# Substitutions in a minibinder against a Chloroflexota AAA+ ATPase domain-containing protein

The starting design is a 70-residue helical minibinder that rests its first two helices against loops and strands of an AAA+ ATPase domain-containing protein from Chloroflexota.

Target sequence: MKRALLLTGRPGAGKTALIKEVLARTEVRGGGFYTEEIRTGGIRQGFRIVTLDGKEAVLAHVGISSPYQVSKYHVDTDALDRVGVSALLKALKENDLIVVDEIGKMELLSPRFKQVVTQTINSGKKVLGTVMTNPHPFADEIKRHPEVEVLLVTRENRTDVLNRVLNWLTPNQTNT

Starting binder: QREMTPEERDEYMDLVEEISEAVEDGVDEKVLLRLFAELREFFEKKGLDMDMFYAVEERFMELYKARKRQ

Backbone model:
Amino acid sequence: MKRALLLTGRPGAGKTALIKEVLARTEVRGGGFYTEEIRTGGIRQGFRIVTLDGKEAVLAHVGISSPYQVSKYHVDTDALDRVGVSALLKALKENDLIVVDEIGKMELLSPRFKQVVTQTINSGKKVLGTVMTNPHPFADEIKRHPEVEVLLVTRENRTDVLNRVLNWLTPNQTNT
Amino acid sequence: QREMTPEERDEYMDLVEEISEAVEDGVDEKVLLRLFAELREFFEKKGLDMDMFYAVEERFMELYKARKRQ
């Protein structure tokens, strides 16, 4: 049984919502973080980090100042390190389930995030997360890691993927 | 007629994906028109082929109207 399940798929396939639904249905206490869109008037303006213990920070936004840019967004790698990476390090110490959403182009601008993701995948703990679909040297190595299984999420298979993640969290179930 | 740089292609694809998502979700038409305005501005700012913009806009607007009839 693989220790890390990483969801991939197009924006809008519901990967973060699926992770949140899994967390709502399980009694396993998770740590780490997920990301949420920041929208104004229905238009995506950026992304925020939300840790499982309730901390937030802006990861990327059209209106912030930063030397790092992905698409139309400027990326705050310091905020990612202070809040997101810290949540992963805390989860490595304190939790049996670690959430990392997303191993993506913005987050991979941080060398510290790369180091902690590698540590997280190698920890032997269960990891639930998301990974970018497009080619990226680091993300592609993570996708090939022996402990990683990549699951494509679509509108058509969402329920099947949800059930698979829930079964994976309950290791005494027999399934095929 | 010039080709997009890799960075320009990344931004282009992100803008198009947001439009595609908006069409699939049946958002308010005003939201969709603002997304087209962002894509238009991207083409204008970068000096890209405006015929390409108009073709993309036309295709997505057709898909949007067809979805709204259902």
């Amino acid at each position: 049984m693989k220790r890390a399940l990483l969801l991939t798929g197009r924006p809008g396939a519901g990967k973060t919502a699926l992770i949140k639904e899994v967390l709502a249905r399980t009694e396993v206490r998770g740590g780490g973080f997920y990301t949420e869109e920041i929208r104004t008037g229905g238009i995506r303006q950026g992304f925020r980090i939300v840790t499982l213990d309730g901390k937030e920070a802006v990861l990327a936004h059209v209106g912030i100042s930063s030397p790092y840019q992905v698409s139309k967004y400027h990326v705050d790698t310091d905020a990612l390190d202070r809040v997101g990476v810290s949540a992963l390090l805390k989860a490595l110490k304190e939790n049996d389930l670690i959430v990392v959403d997303e191993i993506g182009k913005m987050e991979l601008l941080s060398p510290r995030f790369k180091q902690v993701v590698t540590q997280t995948i190698n920890s032997g703990k269960k990891v639930l997360g998301t990974v970018m679909t497009n080619p990226h040297p680091f993300a592609d190595e993570i996708k090939r890691h022996p402990e990683v299984e990549v699951l494509l999420v679509t509108r058509e298979n969402r329920t099947d993927v949800l059930n698979r993640v829930l079964n994976w969290l309950t290791p005494n179930q027999t399934n095929t | 007629q010039r080709e997009m740089t890799p960075e320009e292609r990344d931004e282009y694809m992100d803008l198009v994906e947001e439009i595609s998502e908006a069409v699939e979700d049946g958002v308010d038409e005003k939201v969709l028109l603002r997304l087209f305005a962002e894509l238009r501005e991207f083409f204008e700012k970068k000096g890209l082929d405006m015929d390409m913009f108009y073709a993309v806009e036309e295709r997505f607007m057709e898909l949007y109207k067809a979805r709204k009839r259902q």

Helix 1 presents an acidic face: Asp10, Asp14, Glu17, Glu18, Glu21 and Asp25 pair with target arginines and lysines. On helix 2, Val31, Arg34 and Leu35 cover the target's Gly41 to Ile43 stretch, while Glu38 reaches target Lys72. All structures and binding effects here are computational predictions, not measurements.

## p.Glu38Phe

Once p.Glu38Phe is in the sequence, affinity is predicted to be much lower. Glu38 forms a salt bridge with target Lys72, which phenylalanine cannot do, and the variant has no reliable placement on the target. Lost charge, added bulk or both may be responsible.

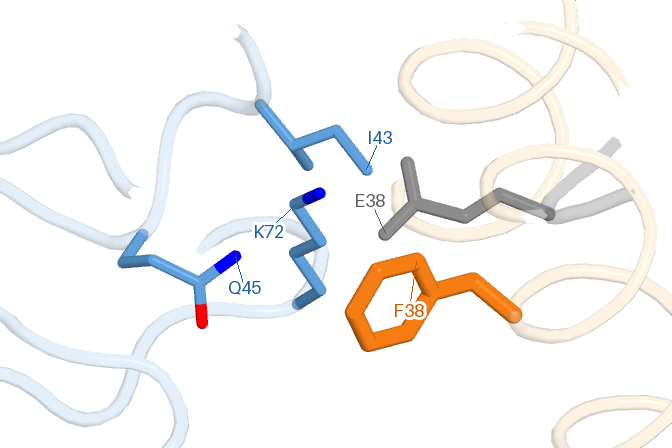
The p.Glu38Phe site, with the old side chain gray, the new one orange, and target Ile43, Gln45 and Lys72 blue. These views use one predicted model apiece and draw its polar contacts as dashes; some don't hold up in repeat predictions, and the text doesn't count them.

## p.Glu17Leu

Predicted affinity after p.Glu17Leu is reduced relative to the starting design. Glu17 pairs with target Arg10, whereas leucine finds no lasting partner, so the substitution appears to give up a charge pair for nothing.

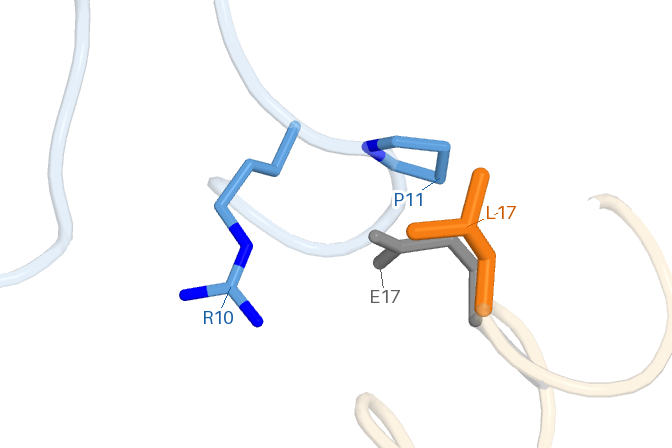
The p.Glu17Leu site beside target Arg10 and Pro11.

## p.Glu11Trp and p.Met13Glu

The modelled effect of p.Glu11Trp with p.Met13Glu on binding is favorable. Glu11 rests against target Ser71, and the broader tryptophan ring covers target Lys72 as well. Binder Glu17 also gains contact with target Pro11. Position 13 has no steady partner before or after, making tryptophan the likelier contributor, although this variant cannot separate them. Both substitutions are carried forward.

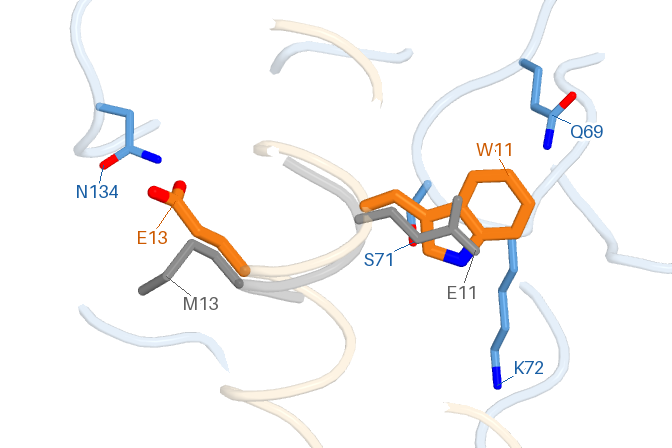
The p.Glu11Trp and p.Met13Glu sites with target Gln69, Ser71, Lys72 and Asn134.

## p.Glu18Tyr and p.Glu21Leu

Together, p.Glu18Tyr and p.Glu21Leu are expected to weaken binding sharply. In the best design so far, Glu18 hydrogen-bonds to the backbone of target Arg44 and pairs with target Lys72. Glu21 engages the target's Arg44 side chain and Gly12 backbone. The variant has no dependable pose, suggesting that these losses outweigh any relief of repulsion between Glu21 and target Glu37.

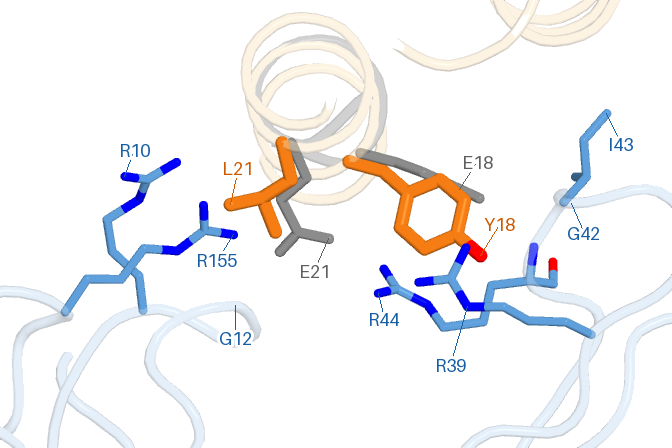
The p.Glu18Tyr and p.Glu21Leu variant laid onto the earlier pose, near target Gly12, Arg39 and Arg44.

## p.Trp11Glu and p.Glu57Gln

With p.Trp11Glu and p.Glu57Gln in place, computed affinity is lower. Position 11 keeps its contact with target Ser71 but loses target Lys72, while position 57, on helix 3, stays out of the interface. This supports a role for the tryptophan without isolating it.

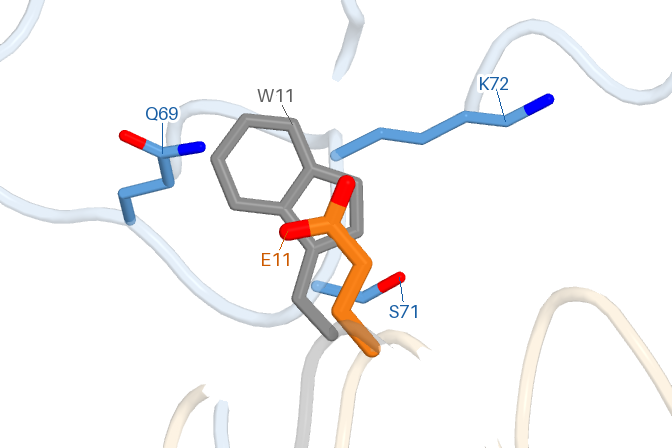
The p.Trp11Glu site with target Gln69, Ser71 and Lys72.

## p.Glu24Tyr and p.Asp25Val

Affinity after p.Glu24Tyr and p.Asp25Val is predicted to drop. Glu24 forms salt bridges with target Arg10 and Arg155, and Asp25 also pairs with the latter. Tyrosine still leans on that arginine, but valine makes no steady contact, and binder Glu17 loses its bridge to target Arg10. Packing seems a poor replacement for charge here.

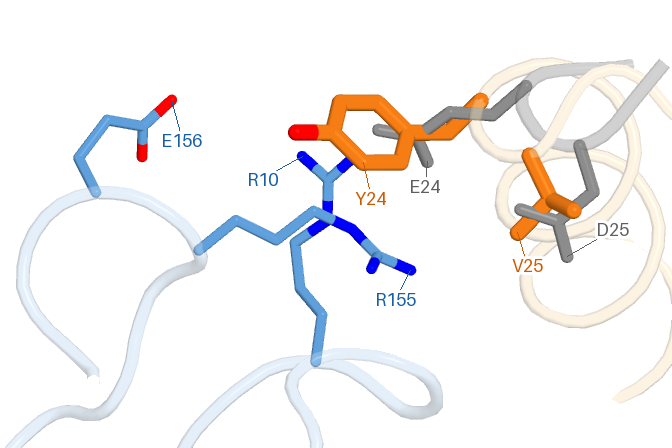
The p.Glu24Tyr and p.Asp25Val sites with target Arg10, Arg155 and Glu156.

## p.Trp11Tyr

The computed effect of p.Trp11Tyr on binding is roughly neutral. Tyrosine covers target Ser71 and Lys72 as tryptophan does, although binder Glu21 loses its hydrogen bond to target Gly12. Either aromatic ring appears adequate in this background, and the best design so far keeps Trp11.

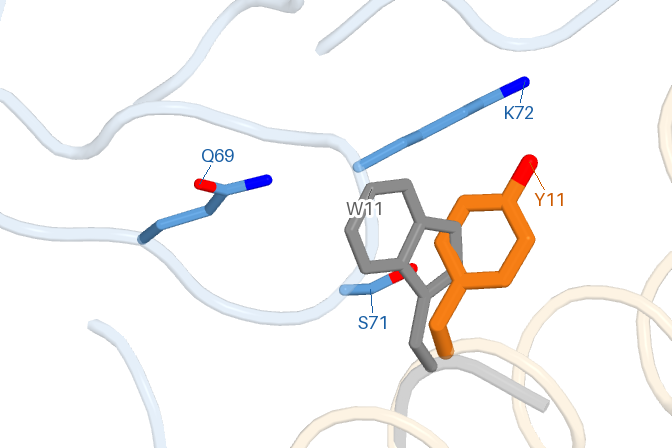
The p.Trp11Tyr site with target Gln69, Ser71 and Lys72.

## p.Asp14Tyr and p.Glu24Gln

Combining p.Asp14Tyr and p.Glu24Gln is predicted to weaken binding greatly. Asp14 pairs with target Arg44 and hydrogen-bonds to target Ser71, while Glu24 holds target Arg10 and Arg155. With both acids gone, the binder cannot be placed with confidence. Lost charge is a plausible cause, but so is crowding by the tyrosine.

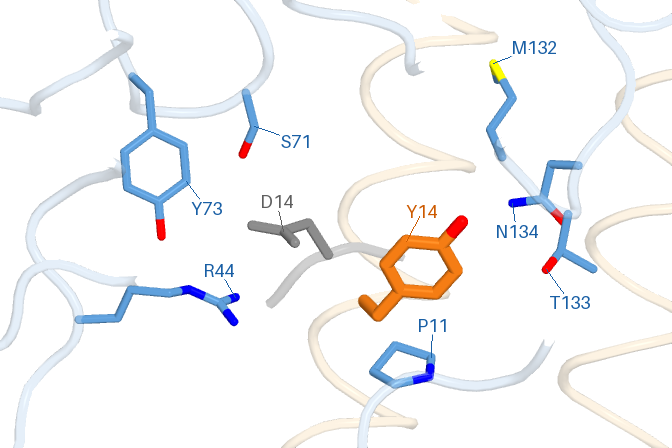
The p.Asp14Tyr site, with target residues including Arg44, Ser71 and Tyr73.

## p.Glu7Asn

Once p.Glu7Asn is introduced, affinity is expected to be higher. Glu7 has no stable partner, whereas asparagine hydrogen-bonds to the backbone of target Ser71. An amide can donate as well as accept hydrogen bonds, which may explain the fit. Binder Glu18 loses its salt bridge to target Lys72, apparently an affordable cost. Asn7 is carried forward.

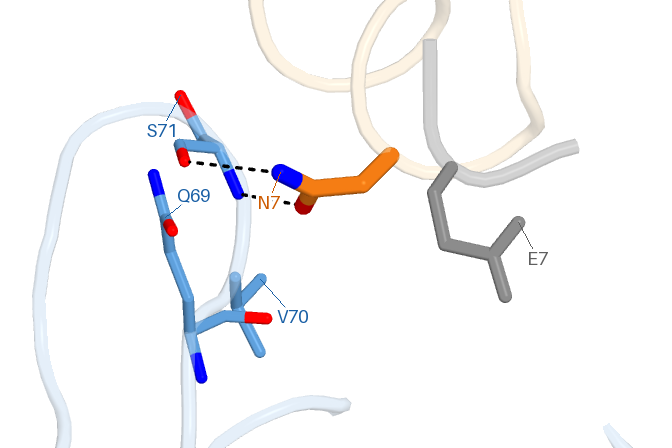
The p.Glu7Asn site with target Gln69, Val70 and Ser71.

## p.Ser20Arg

Modelled affinity after p.Ser20Arg is essentially unchanged. Serine only grazes target Arg10, and arginine puts a like charge near it. The contacts do not explain why this is tolerated. Ser20 stays.

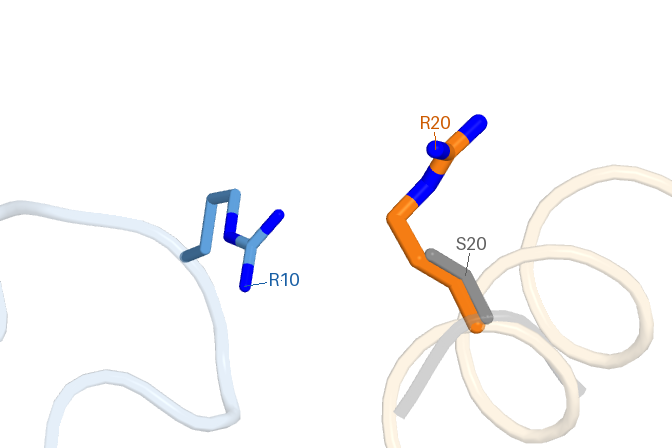
The p.Ser20Arg site beside target Arg10.

## p.Trp11Met

The predicted effect of p.Trp11Met on binding is detrimental. Methionine still lies against target Ser71 and Lys72, and binder Glu18 regains its bridge to that lysine, but binder Asn7 loses its hydrogen bond. A flexible chain may support this region less well than a flat ring.

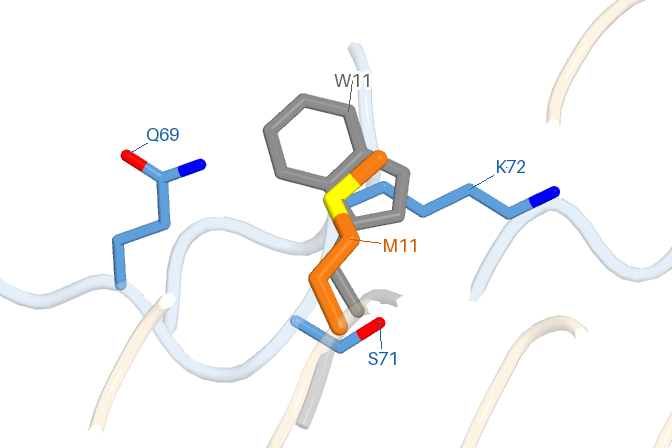
The p.Trp11Met site with target Gln69, Ser71 and Lys72.

## p.Trp11Lys

What p.Trp11Lys does to modelled binding is weaken it severely. Tryptophan's packing gives way to a glancing contact with target Lys72, plausibly because the lysines repel. Elsewhere, Asn7 loses its hydrogen bond, Asp10 stops packing against target Lys105, and Glu18 trades target Arg39 for target Lys72.

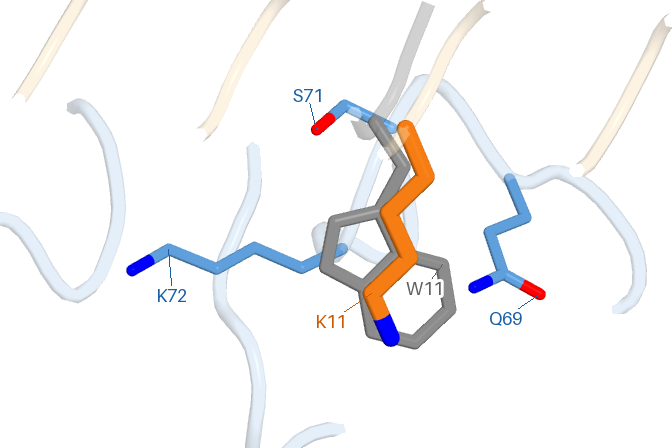
The p.Trp11Lys site with target Gln69, Ser71 and Lys72.

## p.Leu35Thr and p.Glu38Asp

With p.Leu35Thr and p.Glu38Asp in the sequence, predicted affinity is far lower. Threonine loses leucine's hydrophobic contact with target Ile43. Aspartate keeps the negative charge but only brushes that isoleucine and no longer pairs with target Lys72. Both side chains may be too short, though their shares of the loss are unknown.

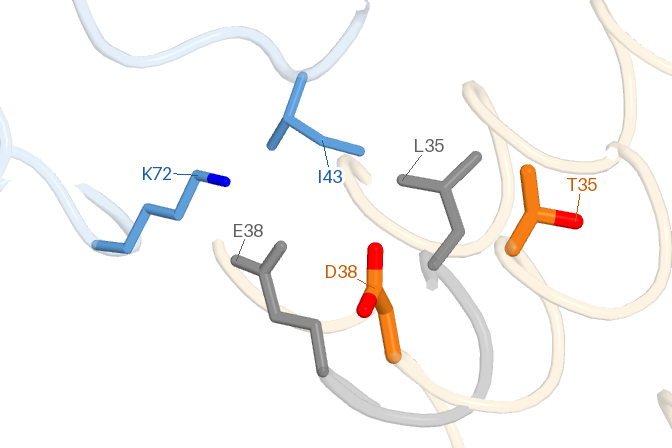
The p.Leu35Thr and p.Glu38Asp sites with target Ile43 and Lys72.

## p.Trp11Tyr and p.Arg34Lys

Computed affinity after p.Trp11Tyr and p.Arg34Lys is reduced. Tyrosine preserves the packing against target Ser71 and Lys72, but binder Asn7 loses its hydrogen bond. Arg34 skims target Gly41 and Ile43, and lysine skims only the latter. Tyrosine's earlier neutral result comes from a design without Asn7, so tryptophan may matter more now, although the lysine could also be responsible.

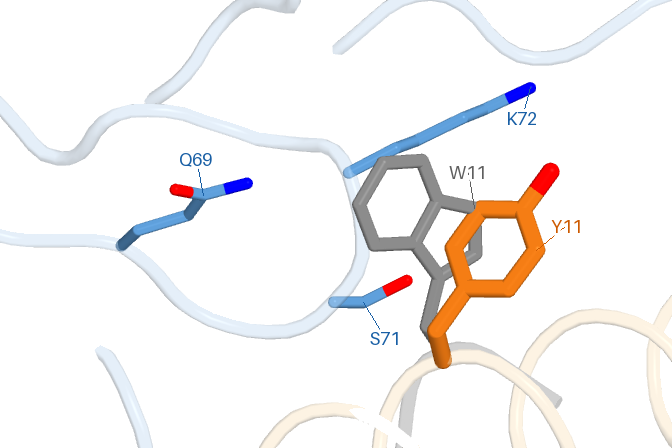
The p.Trp11Tyr site in this variant, with target Gln69, Ser71 and Lys72.

## p.Arg34Gln

The effect of p.Arg34Gln on binding is predicted to be about neutral. Glutamine settles against target Ile43 in place of arginine's marginal contacts, suggesting that positive charge is dispensable here. The best design so far retains Arg34.

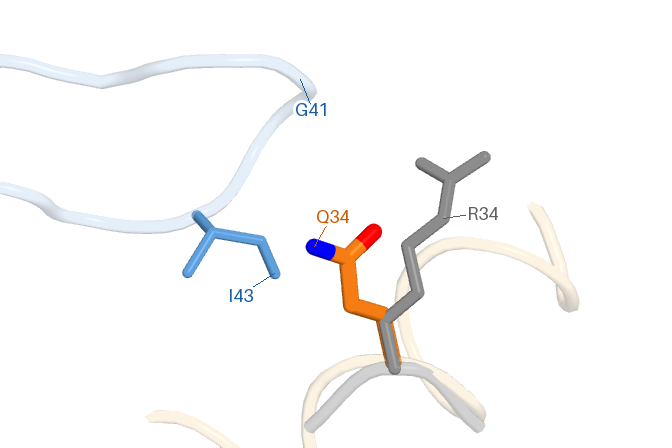
The p.Arg34Gln site with target Gly41 and Ile43.

## p.Asp10Leu and p.Phe43Leu

Together, p.Asp10Leu and p.Phe43Leu are expected to strengthen binding. Leu10 gives up aspartate's salt bridge with target Lys105, but still lies against that residue and extends to target Val70 and Ser71. Broader nonpolar packing may outweigh the charge pair. Binder position 43 has no steady target contact in either form, though an effect through the fold remains possible. Both substitutions are carried forward.

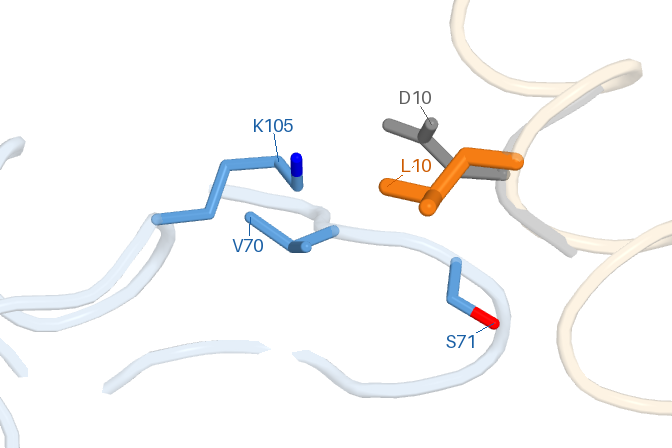
The p.Asp10Leu site with target Val70, Ser71 and Lys105.

## p.Trp11Glu and p.Glu17Phe

Once p.Trp11Glu and p.Glu17Phe are present, affinity is predicted to be much lower. The pair removes the ring covering target Ser71 and Lys72 along with the acid that meets target Arg10 and Pro11. No trustworthy pose emerges, consistent with earlier losses at both positions.

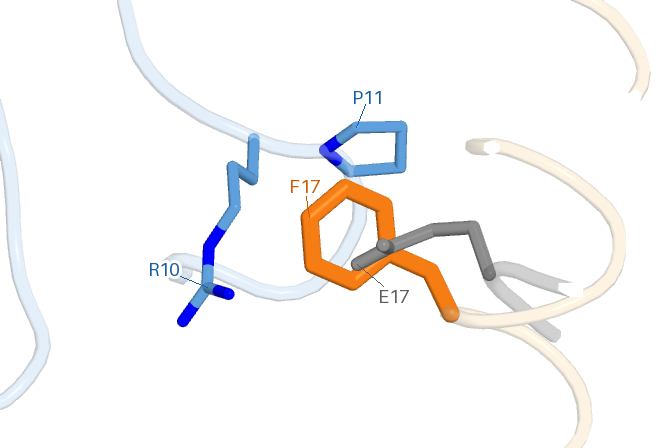
The p.Glu17Phe site beside target Arg10 and Pro11.

## p.Glu18Arg and p.Arg34Lys

Expected affinity after p.Glu18Arg and p.Arg34Lys is greatly reduced. Glu18 pairs with target Arg39 and hydrogen-bonds to the backbone of target Arg44, whereas binder Arg34 is peripheral. The variant cannot be positioned reliably. Reversing a charge among target arginines is the likelier cause, though it is not tested alone.

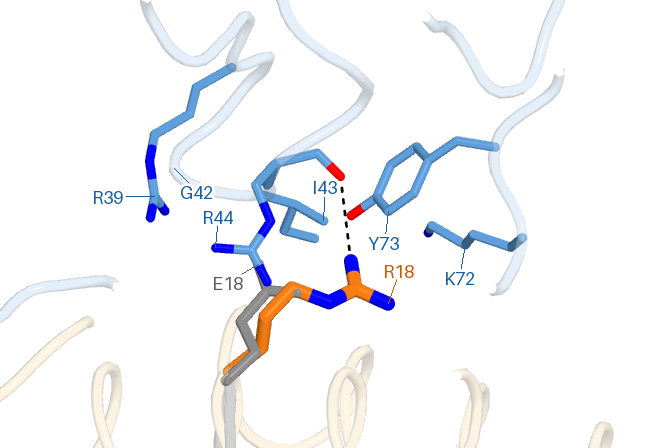
The p.Glu18Arg site, with target residues including Arg39, Arg44 and Lys72.

## The final design and what this target wants

The best design overall carries p.Glu7Asn, p.Asp10Leu, p.Glu11Trp, p.Met13Glu and p.Phe43Leu. It is predicted to bind far better than the start, with a confidently modelled interface.

Final binder: QREMTPNERLWYEDLVEEISEAVEDGVDEKVLLRLFAELREFLEKKGLDMDMFYAVEERFMELYKARKRQ

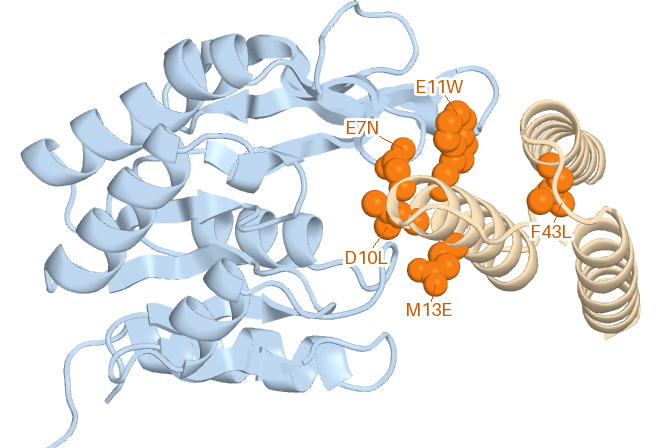
The final complex, with the target pale blue, the binder pale orange and side chains that differ from the start as orange spheres.

The predictions favor an acidic stripe along helix 1. Glu17, Glu18, Glu21, Glu24 and Asp25 meet the target's Arg10, Arg39, Arg44 and Arg155, while Asp14 hydrogen-bonds to target Ser71. Of these acids only Glu17 is tested alone, so the evidence mostly supports them as a group.

Around target Val70, Ser71 and Lys72, the predictions favor uncharged side chains at the start of that helix: a hydrogen-bonding asparagine at 7, probably leucine at 10, and an aromatic ring at 11, with tryptophan the safest choice. On helix 2, they favor keeping nonpolar Val31 and Leu35 against target Gly42 and Ile43, and a glutamate at 38 to reach target Lys72. Binder position 20 tolerates arginine, and 34 tolerates glutamine.

The changes to avoid, according to the predictions, are hydrophobic replacements in the acidic stripe or at 38, positive charge at 11 and probably 18, and shortening 35 and 38 together.